The starting design is a 113-residue nanobody directed at an Immunity protein 63 domain-containing protein from Rhizobium.

Target sequence: MPKIIDDLVYFLERQVDGKYQIEGEHGLADLGNTVPGFGDRITLTIHNAGISIMEVVGRHFVRHYDEASDSEWIAWFIIVQSIDLPEADDLFDVINEHYRRWVRAHPDE

Starting binder: QVQLQESGGGLVQPGGSLRLSCAASGTSVRIFAMGWYRQAPGKERELVASIFSSGKTVYAESVEGRFTISRDNVKNTLYLQMNSLKPEDTAMYYCRDFFNGSWGQGTQVTVSS

A model of the two together, with the target as the first chain:
Amino acid sequence: MPKIIDDLVYFLERQVDGKYQIEGEHGLADLGNTVPGFGDRITLTIHNAGISIMEVVGRHFVRHYDEASDSEWIAWFIIVQSIDLPEADDLFDVINEHYRRWVRAHPDE
Amino acid sequence: QVQLQESGGGLVQPGGSLRLSCAASGTSVRIFAMGWYRQAPGKERELVASIFSSGKTVYAESVEGRFTISRDNVKNTLYLQMNSLKPEDTAMYYCRDFFNGSWGQGTQVTVSS
Repeated sequence: MPKIIDDLVYFLERQVDGKYQIEGEHGLADLGNTVPGFGDRITLTIHNAGISIMEVVGRHFVRHYDEASDSEWIAWFIIVQSIDLPEADDLFDVINEHYRRWVRAHPDE
Repeated sequence: QVQLQESGGGLVQPGGSLRLSCAASGTSVRIFAMGWYRQAPGKERELVASIFSSGKTVYAESVEGRFTISRDNVKNTLYLQMNSLKPEDTAMYYCRDFFNGSWGQGTQVTVSS
């Protein structure tokens, strides 16, 4: 039985009505060659602008069997939600300063 | 997968207004961050407005007070209200989904007398 390993990681949010909203997908390389774990935070900062934070609240290692093709599709589904941390602005300030230091150290960037 | 479709561009006189829309699918305008970029001929693209999951908005100085980014989470649509338009606002406008790094195809805004 062939196994088809999908190198994309799929991201969903469970809405209040119990339905799943598709949020996106990323290849493992774009995630640093790891699958986000329960409780991990995916943090976006836009330099000198702002911060958004998602938290991983569930993980499914999906094995999907298709009888018609006698094959198994294998993929990670990650359940996320937006979070609003009271310390988010302080975290953004630290990240922003470290990025300025990094830029000064890498002038060809 | 992710699809972003801009609309609402056109030709407008200086001082006029336009409202751009970006219909999203395969992603959420709410969960992470969305933005509007513009690119004039011969220039690099620039971020003009962004909205974060918290609802916080940030604008480039050149458009602050004239442009308003907003979203409709039910329709999963991002908006850019552009008021007091100037000839220097002439550009192709793109919406961006920062979680996926996705771009729309763009909508042209032309401000001329």

All structures and binding outcomes here are computed predictions, with no experiment behind them. Numbering runs sequentially along each chain rather than by an antibody scheme, and residues belong to the binder unless marked as the target's.

The binder lies mainly against the target's β-strands. In CDR1, I31 and F32 rest on a largely hydrophobic surface around target M54, while R30 forms a salt bridge with target E13. CDR2 covers the region around target A49, and CDR3 reaches from target I46 to H26.

## Candidate 1: I31L and F32Y

I31 packs against target E13, E23 and M54, and F32 against target I42, L44, S52 and M54. According to the prediction, the pair makes the binder much worse at holding the target. No reliable pose emerges, and the effects of the altered branching and the added hydroxyl cannot be separated.

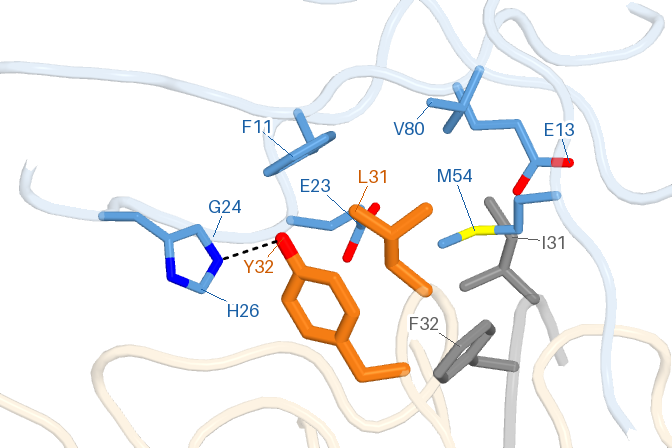
I31L and F32Y near target E13, E23 and M54, with old side chains gray, new ones orange and target residues blue. Only one of the repeated predictions is pictured each time, with dashes for its possible hydrogen bonds; the description keeps to bonds found in a majority of the models.

## Candidate 2: G26R and F99Y

G26 grazes target I22, E23 and G24, while F99 lies against target F11, E23, G24, H26 and M54. The substitutions weaken predicted binding. The pose changes: R26 finds no stable partner, and Y99 touches target H26 and hydrogen-bonds to target D30. The hydroxyl may suit the original site poorly, although arginine could also be responsible.

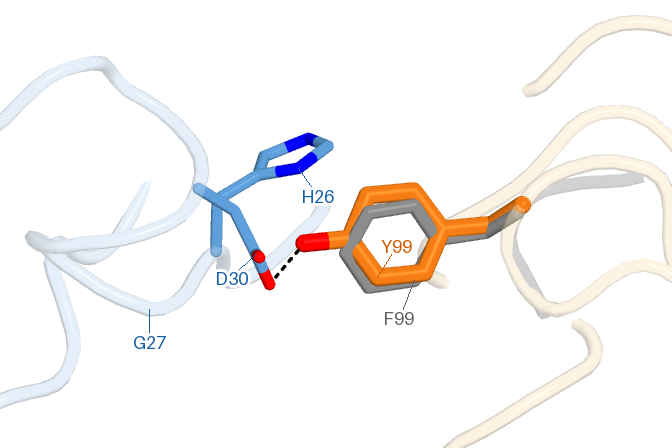
F99Y near target H26, G27 and D30, with the old binder superimposed on the new pose.

## Candidate 3: T27H and I31H

T27 hydrogen-bonds to the backbone of target E23, and I31 packs beside that residue. What this variant does to modelled binding, relative to the running best, is essentially nothing. H27 packs against target I22, H31 makes no lasting contact, and the R30 salt bridge disappears. The new packing may offset these losses, but the starting design is retained.

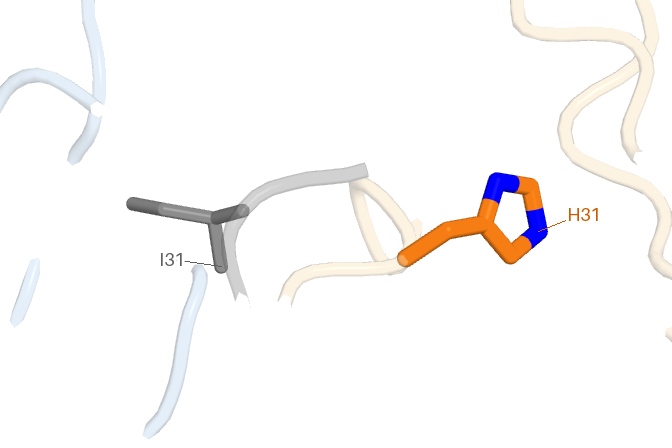
I31H, with the old binder superimposed on the new pose and no target residue close enough to draw.

## Candidate 4: I31L

Besides its side-chain packing, I31 makes a backbone hydrogen bond to target S82. Of the running best and the I31L variant, the better predicted binder is the running best. Leucine keeps the packing partners and adds target V80, but F98 leaves target L44 and F99 loses its backbone hydrogen bond to target H26. The different branching may unsettle CDR3 indirectly.

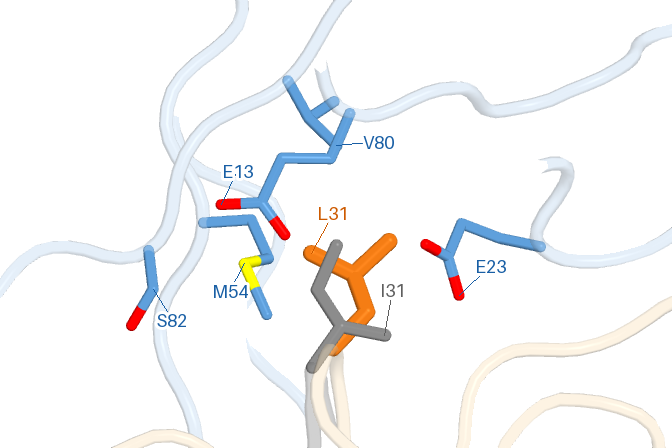
I31L among target E13, E23, M54, V80 and S82.

## Candidate 5: S53E and F99S

S53 hydrogen-bonds to target S52 through both backbone and side chain, and F99 covers the patch around target F11 and G24. All told, the variant is expected to bind far more weakly. It has no dependable pose. Losing the aromatic ring could explain this, as could placing a longer, charged residue at a close polar contact.

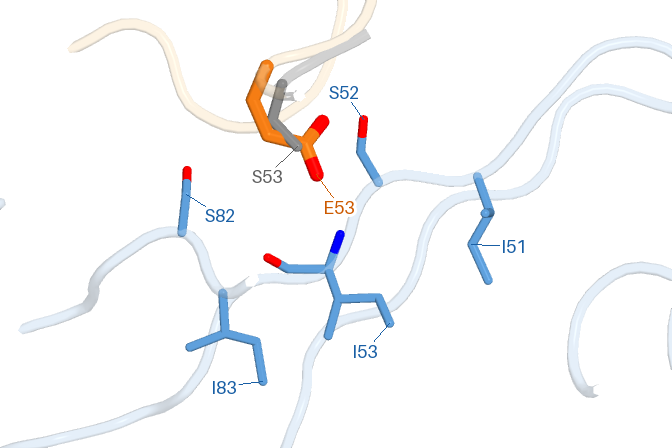
S53E near target I51, S52 and I53, with the variant superimposed on the earlier pose.

## Candidate 6: F98L and F99T

F98 rests on target L44 and I46, next to the patch under F99. The prediction is that these substitutions leave the binder much less able to hold the target. The model cannot place it with confidence, plausibly because smaller side chains cover less of the hydrophobic surface.

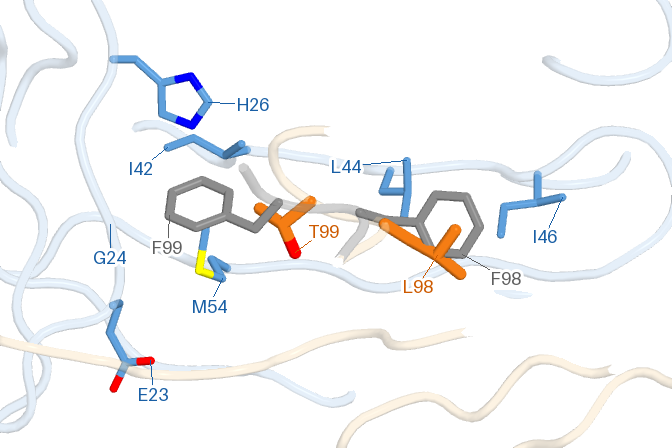
F98L and F99T near target G24, H26, L44 and I46, with the variant superimposed on the earlier pose.

## Candidate 7: S28A and F52M

The S28 backbone hydrogen-bonds to target E23, and F52 lies over target I46, A49, G50 and I51. Together the substitutions sharply weaken computed binding, leaving no convincing pose. Alanine can still make backbone bonds, so suspicion falls on flexible methionine replacing a flat ring, though neither change is tested alone.

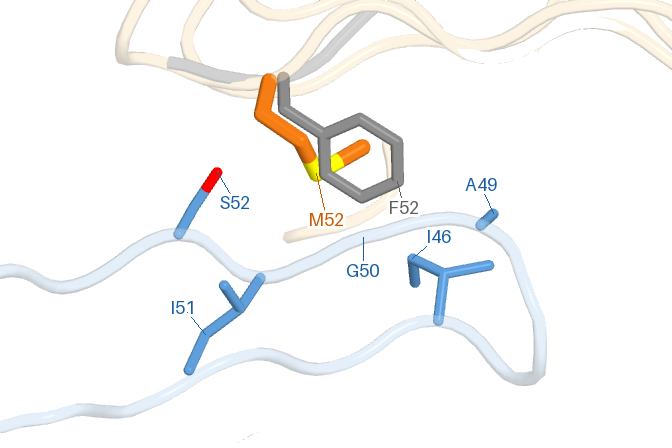
F52M beside target I46, A49, G50 and I51.

## Candidate 8: S54N

S54 in CDR2 has no persistent target contact. Relative to the running best, S54N does essentially nothing to predicted binding. Asparagine only brushes target D84, suggesting a peripheral position, and is not carried forward.

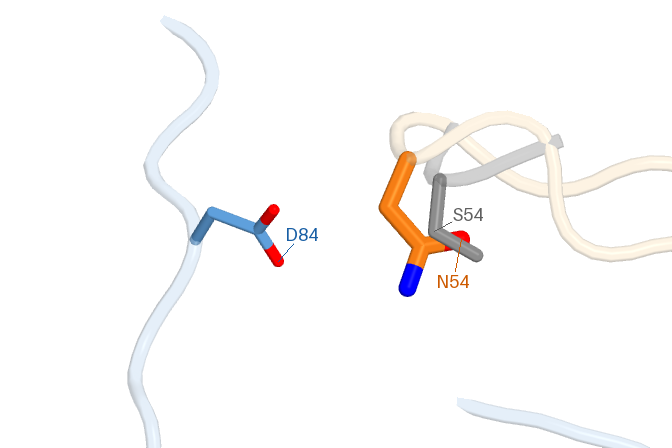
S54N near target D84.

## Candidate 9: G26N and F32Y

G26 skims the target strand at I22 to G24, while F32 packs around target L44 and makes a backbone hydrogen bond to target S52. Of the running best and this variant, the running best is by far the better predicted binder. The variant lacks a trustworthy pose. Replacing glycine may restrict CDR1, but its effect is not separated from that of tyrosine.

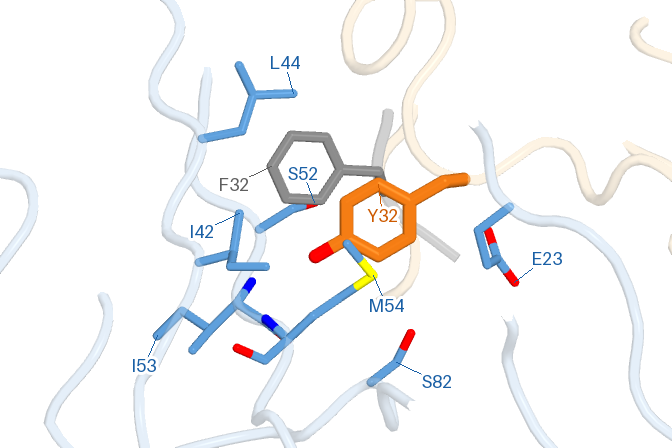
F32Y near target I42, L44, S52 and M54.

## Candidate 10: T27F and N100K

T27 hydrogen-bonds to the backbone of target E23, and N100 to that of target E23 and E25. Overall, the variant is predicted to bind far more weakly, and its placement is unresolved. Although lysine might seem to suit these glutamates, the original bonds are to their backbone, which probably favors short polar side chains.

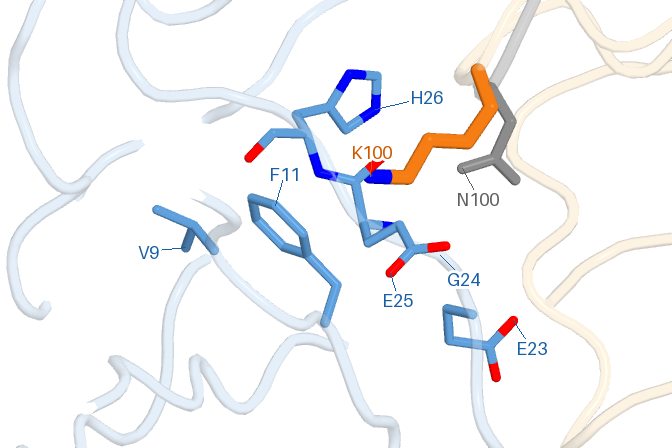
N100K near target E23, G24 and E25, with the variant superimposed on the earlier pose.

## Candidate 11: I31T and F52T

I31 sits against target M54 and neighboring glutamates, and F52 against the turn around target G50. According to the model, these substitutions make the binder much worse at holding the target. No credible pose is found, perhaps because threonine shrinks both hydrophobic contacts at once.

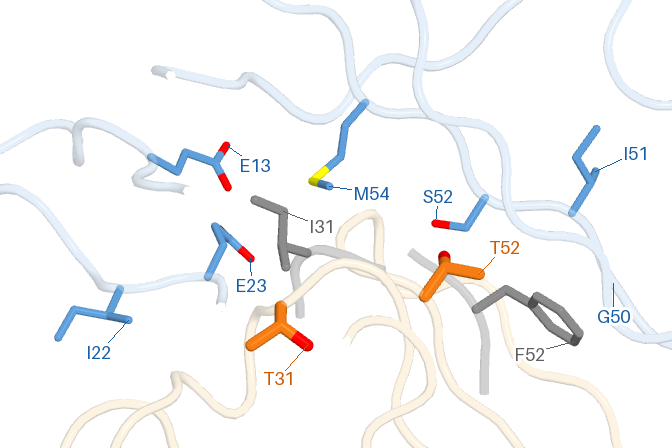
I31T and F52T near target E13, E23, G50, I51 and M54.

## Candidate 12: F32G and F99I

F32 and F99 both touch target M54 in the middle of the interface. The substitutions greatly weaken predicted binding. No well-defined complex results, as might follow from removing both central rings; glycine may also loosen CDR1.

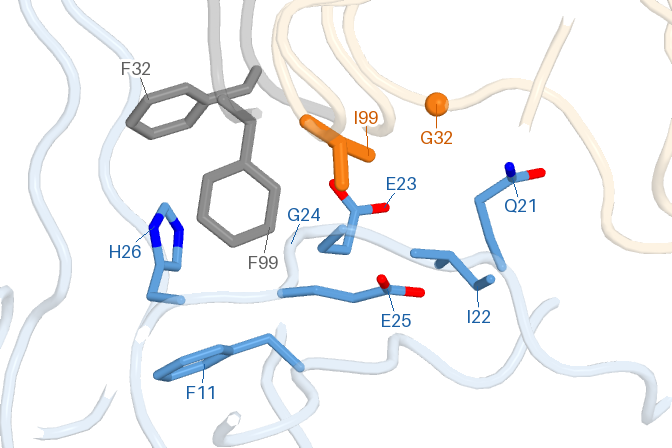
F32G and F99I, with target F11, E23, G24 and H26.

## Candidate 13: V58Y

V58 in CDR2 packs against target A49. What V58Y does to modelled binding, relative to the running best, is improve it. Tyrosine keeps the same partner and may cover it more fully. Elsewhere, F32 gains target I53, while T27 loses its hydrogen bond and I31 its glutamate contacts, so the contacts alone do not explain the gain. This variant becomes the running best.

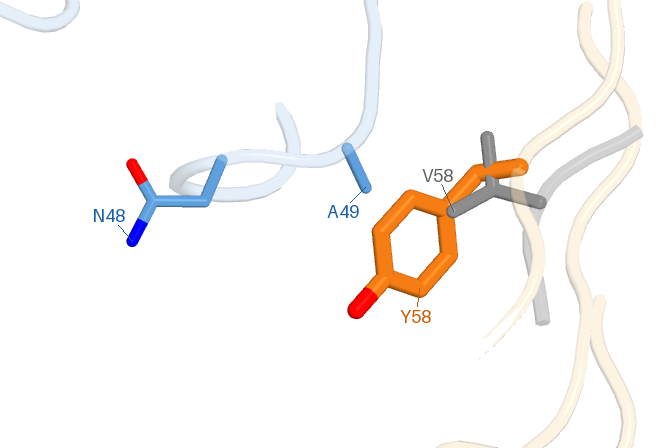
V58Y beside target N48 and A49.

## Candidate 14: F99Q

In the V58Y design, F99 packs against target F11, E23, G24, H26, L44 and M54. Between the running best and the F99Q variant, the prediction strongly favors the running best. The variant has no settled pose. This single substitution isolates position 99 and suggests that a flexible amide cannot replace a flat, nonpolar ring over target G24.

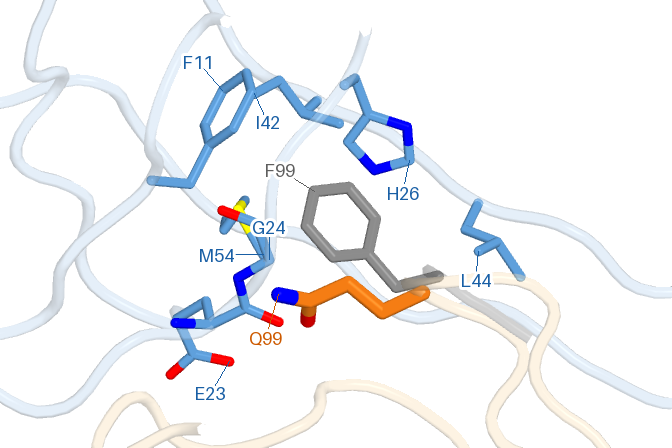
F99Q near target F11, G24, H26 and M54, with the variant superimposed on the earlier pose.

## Candidate 15: N100T

N100 hydrogen-bonds to the backbone of target E23. All told, the N100T variant is expected to bind much more weakly, and it cannot be placed reliably. Polarity alone appears insufficient: shorter, branched threonine probably cannot reproduce the reach and geometry of the amide.

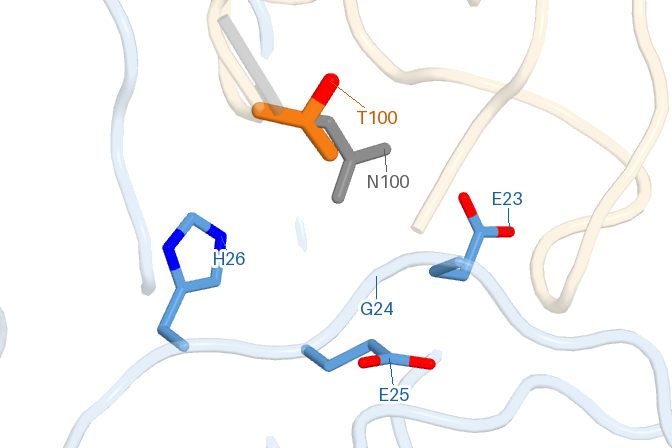
N100T near target E23, G24 and E25, with the variant superimposed on the earlier pose.

## Candidate 16: F32Y and S50N

F32 now packs against target L44, S52, I53 and M54, and S50 lightly touches target A49. According to the prediction, the pair makes the binder better at holding the target, and both substitutions are kept. Y32 packs against target I42, L44 and M54, retains the backbone bond to target S52 and adds a hydrogen bond to the backbone of target L44. N50 only grazes target I46, while T27 and S28 regain their bonds to target E23.

A satisfied hydroxyl is a plausible source of the gain, but neither substitution is isolated. F32Y also appears in candidates 1 and 9, with different partners and without Y58, so its value may depend on context.

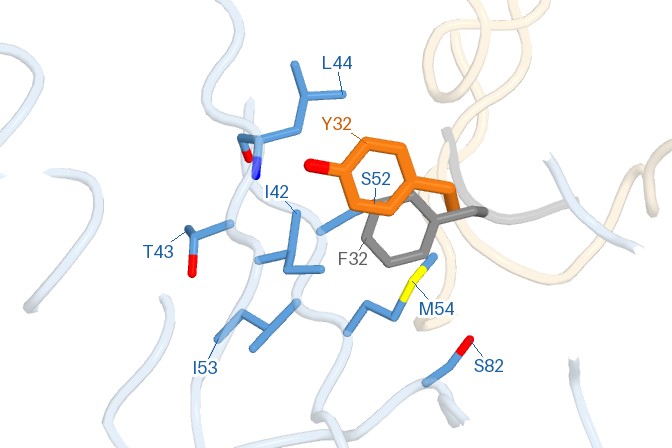
F32Y among target I42, L44, S52 and M54.

## The final design

The best design overall carries F32Y, S50N and V58Y. Its predicted binding is far better than that of the starting design, although the interface is modelled with only moderate confidence.

Final binder: QVQLQESGGGLVQPGGSLRLSCAASGTSVRIYAMGWYRQAPGKERELVANIFSSGKTYYAESVEGRFTISRDNVKNTLYLQMNSLKPEDTAMYYCRDFFNGSWGQGTQVTVSS

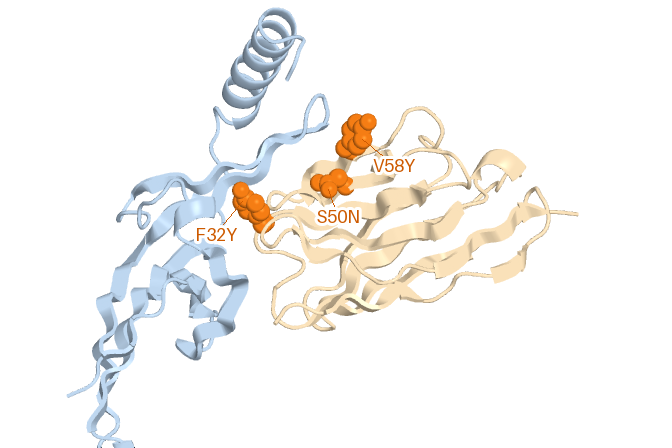
The final complex, with the target pale blue, the binder pale orange and the substituted side chains as orange spheres.

## What the predictions favor

The predictions favor aromatic side chains across the target's strands: F99 over target F11, G24 and H26, F98 on target L44 and I46, F52 around target G50, and Y58 on target A49. Position 32 suits a ring beside target M54, with tyrosine favored in the company of N50 and Y58. At position 31, isoleucine is preferred to leucine.

Polar contacts border this core. N100 and T27 bond to the backbone of target E23, S53 bonds to target S52, and R30 and K56 form salt bridges with target E13 and D89, respectively.

The clearest changes to avoid are loss of the F99 ring and replacement of the N100 amide, each supported by a single substitution. Variants that replace G26, F52 or F98 also fare poorly in the predictions, though that evidence comes only from paired changes.